Nanobody design against GrlR

The target was GrlR from Propionispora, a negative regulator of type III secretion, and the binder was a 113-residue nanobody.

Target sequence, possibly one domain of the protein: MSKSIWSFQFRTKNLSFGAGTAVLDGDQLIGGDASFYHVGKLSFENDAITGSVCVNKHGTGPSFFGAIHSYTLSLTGHRKEDQMTLSGYMVENPLLKITMELTKILDLE

Starting nanobody: EVQLVESGGGVVQPGGSLRLSCVASRIISSIDLMAWYRQTPGNQRDWLATIDSKGNTAYADSVKGRFTVSRDNAKNTVYLQMNSLRPEDTALYYCRDLDDGYWGQGTLVTVSS

Co-folded model of the target and the binder:
Amino acid sequence: MSKSIWSFQFRTKNLSFGAGTAVLDGDQLIGGDASFYHVGKLSFENDAITGSVCVNKHGTGPSFFGAIHSYTLSLTGHRKEDQMTLSGYMVENPLLKITMELTKILDLE
Amino acid sequence: EVQLVESGGGVVQPGGSLRLSCVASRIISSIDLMAWYRQTPGNQRDWLATIDSKGNTAYADSVKGRFTVSRDNAKNTVYLQMNSLRPEDTALYYCRDLDDGYWGQGTLVTVSS
């Protein structure tokens, strides 16, 4: 079973709005930060990635996007060595373009 | 930094219409994403509509078909046309620069008979 720990950063055009750690366990990406956790599924075709990531509020602080307690990101991208770069949009507000950058921290057994 | 000033709020009867304006302190054409939100007491701000620099729009289901967002870059202004207003549309309405996260001060809309 391949598992690895990754750092991630979510960005809009000019702003970082989330950063934390995630575990990639096979095709499942699970992680979070102080305010949100996410559960996603990434499909790999060689170095191409497609994915869907559901983001849910768990903290009590304000959400960057307002009263949304959960939202879905539709993402595509690629991996290269210890990096994954994903870009796409929020399904609930599809004009909002979002990038998720991940850097591998550690391989697990 | 940008300053955003909303105007056009007021009291209107159910079924009525209002047009809100949001004037920006810098050239609005340099801001890709502009949005409208609203807030009722005790709640966080709800997203209503987004418009990008090319004029593409997206709407929350609760206002789709009733509200229209537009922008006039020559006037440095974003608009929200609100039609078929209902009592549940009563709220403080905010515009927002989604590129940089800045909020306006809000304009109050009251829908009552």

The site lay mainly on three target loops: Thr12 to Leu15, Gly61 to Ala67, and Glu92 to Leu96. The nanobody met it with both its CDR loops and its framework. Numbering runs sequentially along each chain, without an antibody scheme. Every structure and binding effect here was computed, and none was measured.

1. The first candidate carried Gly55His in CDR2 and Asp100Gly in CDR3. Gly55 had no steady target contact, while Asp100 hydrogen-bonded to the target's Asn14. Its predicted affinity was about the same as that of the starting design, which was retained. His55 also found no steady partner, Gly100 only grazed the target's Leu15, and binder Asp99 lost its salt bridge to target Lys13. Those polar contacts appeared dispensable here.

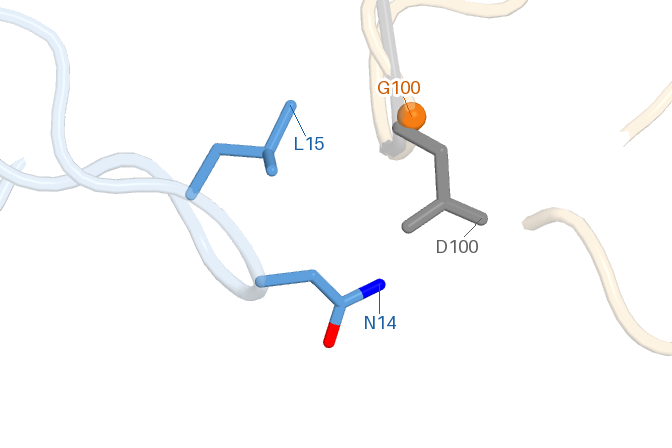
Asp100Gly beside target Asn14 and Leu15, with the old side chain gray, the new one orange and target residues blue. Dashes in these pictures mark polar contacts in a single prediction; some don't hold up in repeat predictions, and the text doesn't count them.

2. Leu33Val in CDR1 was paired with Ala58Tyr in CDR2. Leu33 had rested against the target's Leu95 and Leu96, and Ala58 against Leu95. The mutant was predicted to bind more avidly and became the best design so far, carrying both swaps forward. Val33 only brushed Leu95, but Tyr58 lay across target Asn93, Pro94 and Leu95. Binder Leu98 and Asp99 gained backbone hydrogen bonds to target Thr12, and Leu98 met target Leu96. A broad ring plausibly covered this loop better than a methyl group, although neither swap was tested alone.

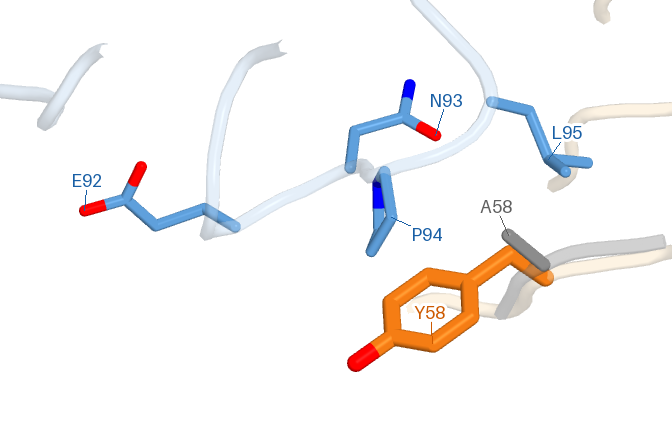
Ala58Tyr beside target Glu92, Asn93, Pro94 and Leu95.

3. Asp52Tyr and Tyr58Ile both altered CDR2. Asp52 had just reached the target's Leu95, and Tyr58 had covered Asn93 to Leu95. This one was a drop, with far worse predicted binding. No reliable bound arrangement emerged, so there were no contacts to read. Crowding at 52 or loss of the ring at 58 could have been responsible.

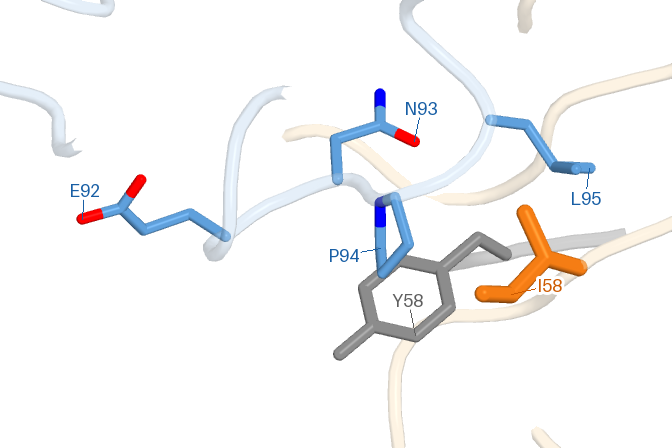
Tyr58Ile beside target Glu92, Asn93, Pro94 and Leu95.

4. Ser30Ala in CDR1 came with Asp52Trp. The old residues had lightly touched the target's Lys13 and Leu95, respectively. Predicted affinity was far below that of the best design so far. Again the nanobody could not be placed with confidence. Both candidates with an aromatic at 52 had fared this way, suggesting limited room there, but each carried a second swap.

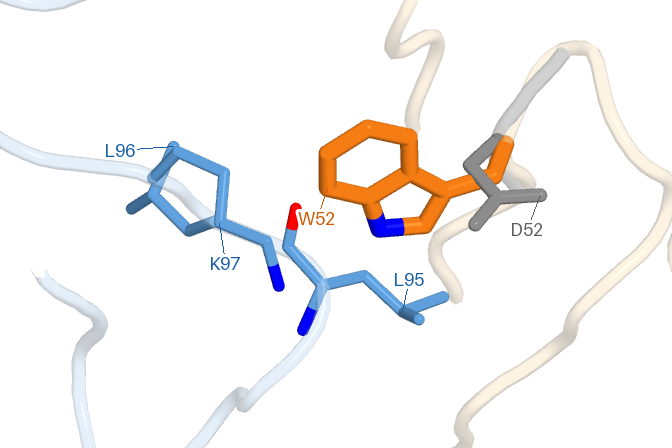
Asp52Trp, with the variant laid onto the earlier design's pose, near target Leu95, Leu96 and Lys97.

5. Tyr58Asn replaced the ring over the target's Asn93 to Leu95, and Asp100Glu lengthened the acid bonded to its Asn14. The mutant was expected to bind far less avidly and was set aside. Asn58 hydrogen-bonded to Asn93 and still touched Leu95 but no longer met Pro94, while Glu100 kept the Asn14 contacts. The new bond may have been poor compensation for lost ring surface, though the longer acid could also have contributed.

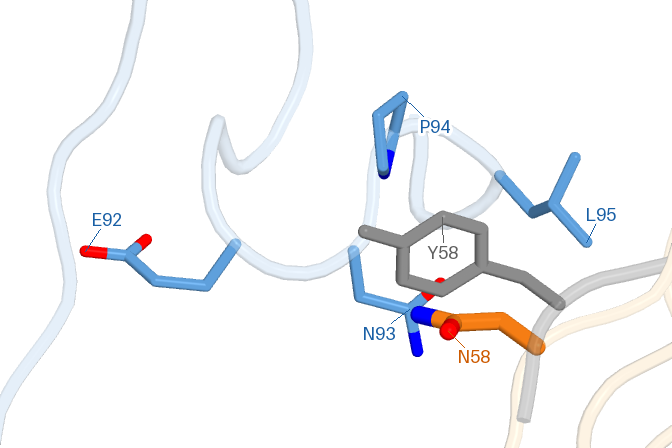
Tyr58Asn beside target Glu92, Asn93, Pro94 and Leu95.

6. Asp100Val and Gly101Leu put hydrophobic side chains into CDR3. Asp100 had bonded to the target's Asn14, and Gly101 had skimmed its Leu15 and Phe64. The variant was dropped, as it was modelled to bind far worse. Leu101 pressed against Leu15 and Phe64, while Val100 only grazed Leu15. Binder Leu98 and Asp99 lost their backbone bonds to target Thr12, and Asp99 traded its Lys13 salt bridge for other hydrogen bonds. The added bulk may have distorted the loop.

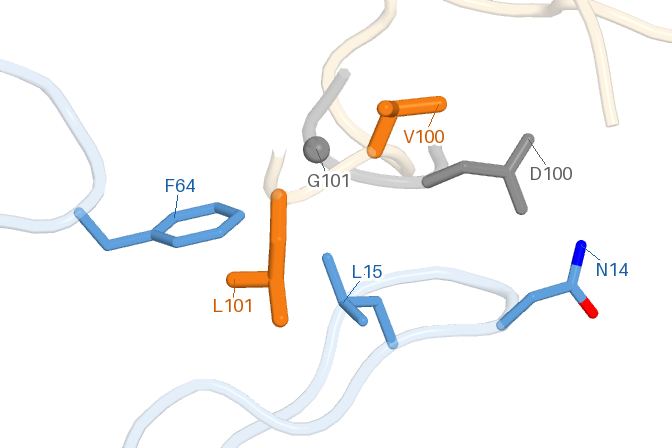
Gly101Leu and Asp100Val beside target Asn14, Leu15 and Phe64.

7. Asp99Tyr was combined with Asp100Tyr. Asp99 had made backbone hydrogen bonds with the target's Thr12 and Asn14 and a salt bridge with its Lys13, while Asp100 had bonded to Asn14. Computed affinity fell far below that of the best design so far. The complex had no dependable geometry. Adjacent rings in place of small acids may have been more than this polar loop could accommodate.

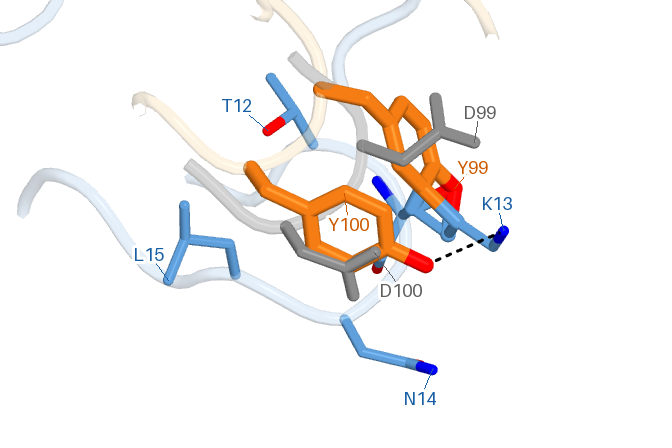
Asp99Tyr and Asp100Tyr beside target Thr12, Lys13, Asn14 and Leu15.

8. Gly101Pro alone replaced the glycine that lightly touched the target's Leu15 and Phe64. The mutant was predicted to bind far less avidly and was discarded. Pro101 sat against Leu15, but the nanobody shifted, and its Asp99 lost the bonds to target Thr12, Lys13 and Asn14. Glycine takes little room and allows backbone angles that other residues disfavor, and CDR3 probably depended on one or both properties.

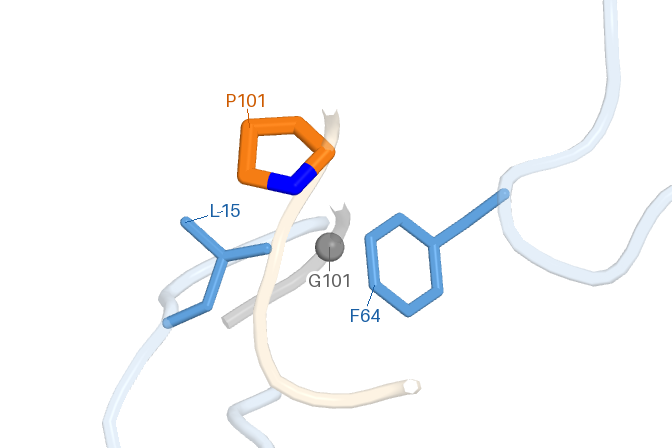
Gly101Pro beside target Leu15 and Phe64.

9. Thr50Glu in CDR2 accompanied Arg96Lys in CDR3. Thr50 had hydrogen-bonded to the target's Asn93 and touched its Leu95, while Arg96 had lain against target Phe64 and bonded to its backbone. This was a drop, with worse predicted binding. Both new residues kept those contacts, and Glu50 added a bond to the Leu95 backbone. Binder Ser30 and Val33 also gained contacts, with target Lys13 and Leu96 respectively. The contacts did not explain the loss, though burying a charge beside leucine might have been costly.

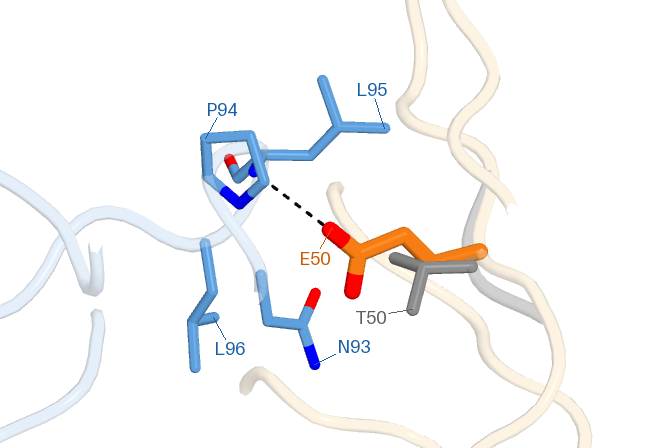
Thr50Glu beside target Asn93, Pro94, Leu95 and Leu96.

10. Tyr58Ala removed the ring from the target's Asn93 to Leu95, and Gly101Arg put a long side chain where glycine had skimmed its Leu15 and Phe64. Predicted affinity was far lower than for the best design so far. Ala58 reached only Leu95, and Arg101 bonded to the backbone of target Ser16. Binder Leu98 and Asp99 lost their backbone bonds to target Thr12, and Asp99 exchanged its salt bridge for new hydrogen bonds. Either reduced coverage or a disturbed CDR3 could have accounted for the decline.

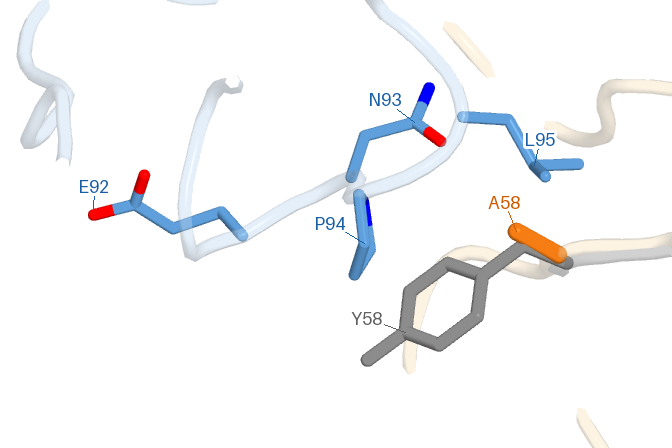
Tyr58Ala beside target Glu92, Asn93, Pro94 and Leu95.

11. Asp100Gln put a longer, neutral amide in place of the acid bonded to the target's Asn14. The mutant was expected to bind less avidly and was not kept. Gln100 touched Asn14 without the hydrogen bond. Binder Val33 gained target Leu96, but the Tyr58 contact with Asn93, the Leu98 bond to Thr12 and the Asp99 salt bridge all disappeared. The swap seemed to unsettle the interface beyond its own position.

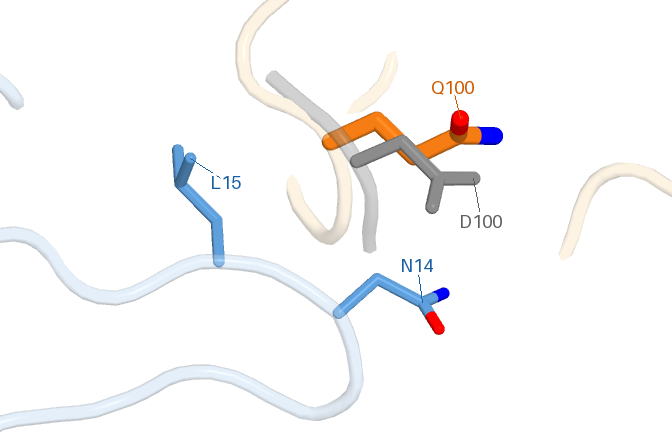
Asp100Gln beside target Asn14 and Leu15.

12. Asp99Trp and Asp100Ser replaced the acids that lay along the target's Thr12 to Asn14. The variant was dropped for far worse predicted binding. Its placement on the target was too uncertain to interpret. As with the paired tyrosines, losing both acids while adding bulk at 99 may have undermined the fit of CDR3.

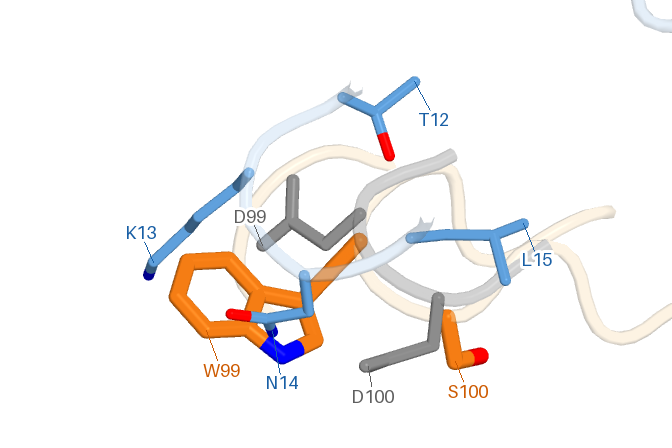
Asp99Trp and Asp100Ser, with the variant laid onto the earlier design's pose, near target Thr12, Lys13, Asn14 and Leu15.

13. Asp100Gly, now on its own, removed the side chain bonded to the target's Asn14. Computed affinity was about level with the best design so far, which stayed in place. Gly100 only brushed Asn14 and Leu15. The binder's Leu98 bond to Thr12 and Asp99 salt bridge were lost, while its Val33 gained target Leu96. As in the first candidate, the Asn14 hydrogen bond appeared optional, perhaps because glycine's flexibility compensated.

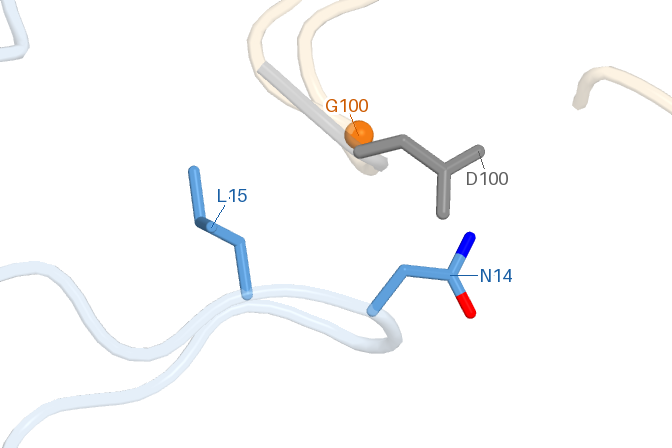
Asp100Gly beside target Asn14 and Leu15.

14. Asp100Tyr alone put a ring in place of the acid that touched and bonded to the target's Asn14. The mutant was predicted to bind less avidly and was set aside. Tyr100 kept both kinds of contact with Asn14, so the contacts offered no explanation. Supplying that hydrogen bond was apparently not enough.

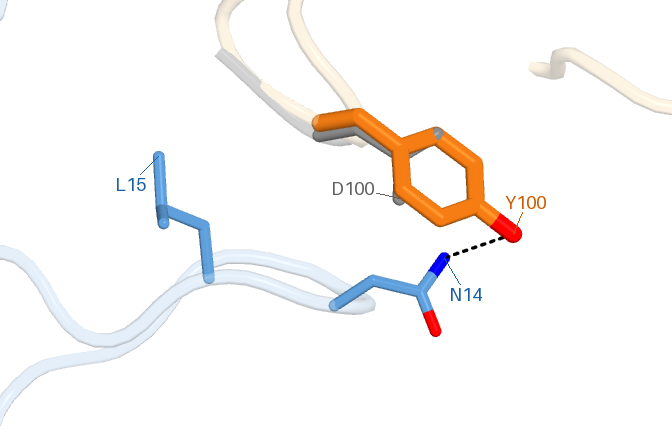
Asp100Tyr beside target Asn14 and Leu15.

15. Asp100Thr placed a short, branched residue where aspartate had bonded to the target's Asn14. It was a drop, modelled to bind worse. Thr100 made only faint contact with Asn14 and Leu15, and the changes elsewhere matched those seen with glutamine. Since glycine had been tolerated, the missing bond was an unlikely sole cause. The position may have favored backbone shapes that aspartate and glycine adopt more readily than glutamine, tyrosine or threonine.

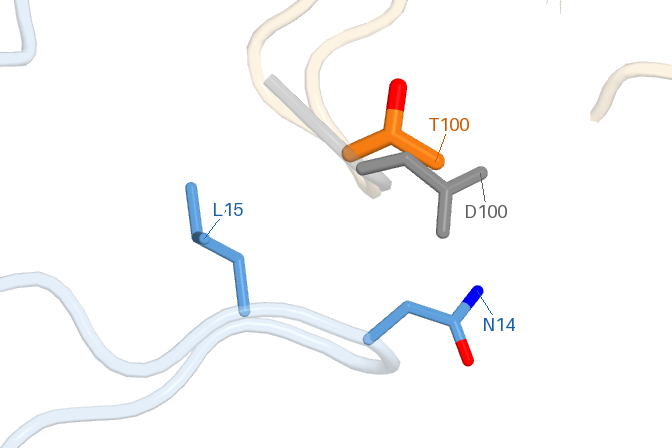
Asp100Thr beside target Asn14 and Leu15.

16. Asp99Tyr alone replaced the residue that paired with the target's Lys13 and made backbone bonds with its Thr12 and Asn14. Predicted affinity was lower than for the best design so far. Tyr99 kept those backbone bonds and leaned on target Lys13 and Leu96. Binder Asp32 took over the salt bridge and Tyr58 reached target Glu92, but Leu98 lost its bond to Thr12. The contacts gave no clear cause, though a small acid may simply have suited the surroundings of Lys13 better.

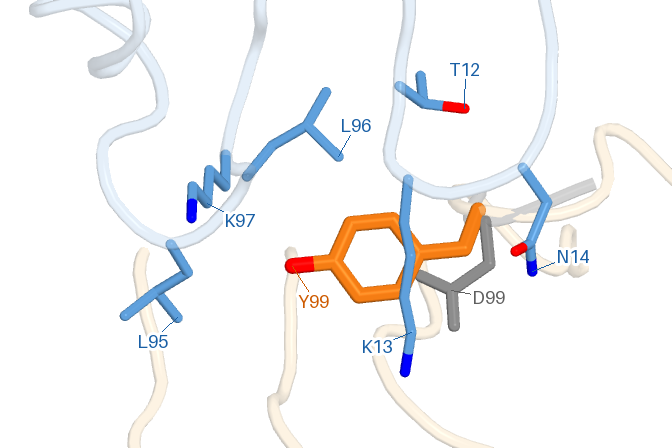
Asp99Tyr beside target Thr12, Lys13, Asn14, Leu95, Leu96 and Lys97.

17. Asn56Asp added a charge to a CDR2 residue resting against the target's Leu95. The mutant was expected to bind about as well as the best design so far, and the swap was not carried forward. Asp56 kept the Leu95 contact. The two side chains have nearly the same shape, which probably mattered more here than charge.

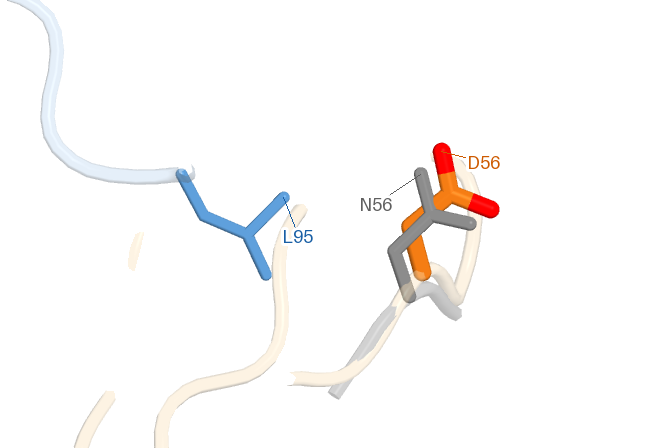
Asn56Asp beside target Leu95.

18. Leu98Ile changed the branching of a CDR3 residue that touched the target's Leu96 and made a backbone bond to its Thr12. This was a keeper, predicted to bind better. Ile98 held the Leu96 contact but lost the Thr12 bond, and binder Asp99 lost its Lys13 salt bridge and its backbone bond with Asn14. The contacts did not account for the gain. Isoleucine may have fitted Leu96 more snugly or steadied the loop.

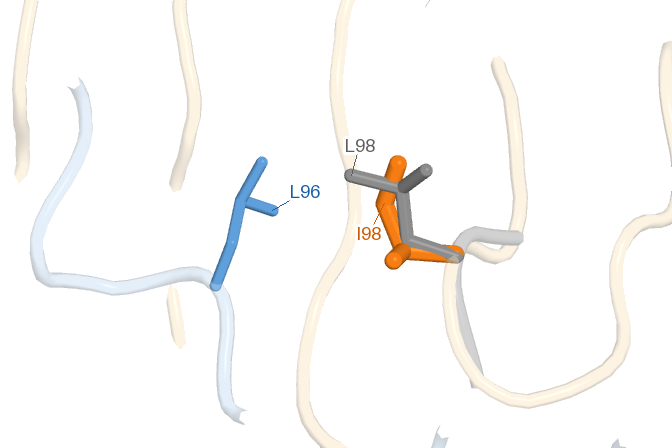
Leu98Ile beside target Leu96.

The best design overall carried Leu33Val, Ala58Tyr and Leu98Ile. It was predicted to bind far better than the starting nanobody, through a confidently modelled interface.

Final sequence: EVQLVESGGGVVQPGGSLRLSCVASRIISSIDVMAWYRQTPGNQRDWLATIDSKGNTYYADSVKGRFTVSRDNAKNTVYLQMNSLRPEDTALYYCRDIDDGYWGQGTLVTVSS

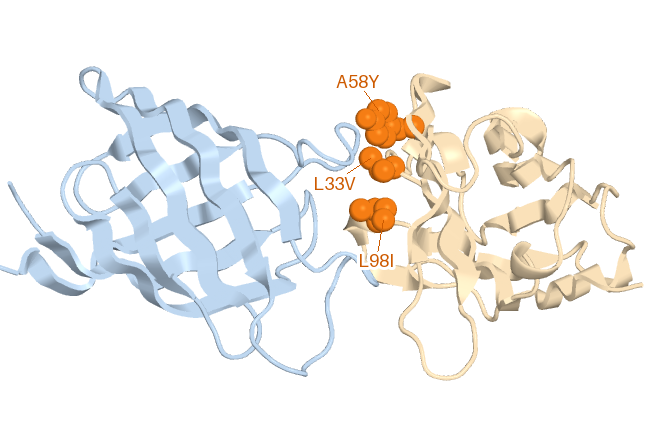
The whole final complex, with the target pale blue, the binder pale orange and side chains that differ from the start as orange spheres.

The predictions favored broad coverage of the target's Asn93 to Leu96. Binder Tyr58 supplied a ring there, although its effect was never isolated, and Ile98 supplied a branched hydrophobic side chain. Thr50 and the unvaried Trp47 met Asn93, while position 56 accepted asparagine or aspartate against Leu95. On the target's Phe64 to Ala67, binder Arg96 and the unvaried framework residues Tyr37, Gln44 and Arg45 provided packing and hydrogen bonds to the backbone.

Along the target's Thr12 to Leu15, the predictions favored compact CDR3 residues: aspartate at 99, aspartate or glycine at 100, and glycine at 101. They argued against aromatics at 99 or 100 and proline at 101. More tentatively, because these came in pairs of swaps, they disfavored bulk at 52 or 101, removing the ring at 58, and Glu50 together with Lys96. Extra hydrogen bonds did not reliably improve predicted binding, and the Lys13 salt bridge was dispensable.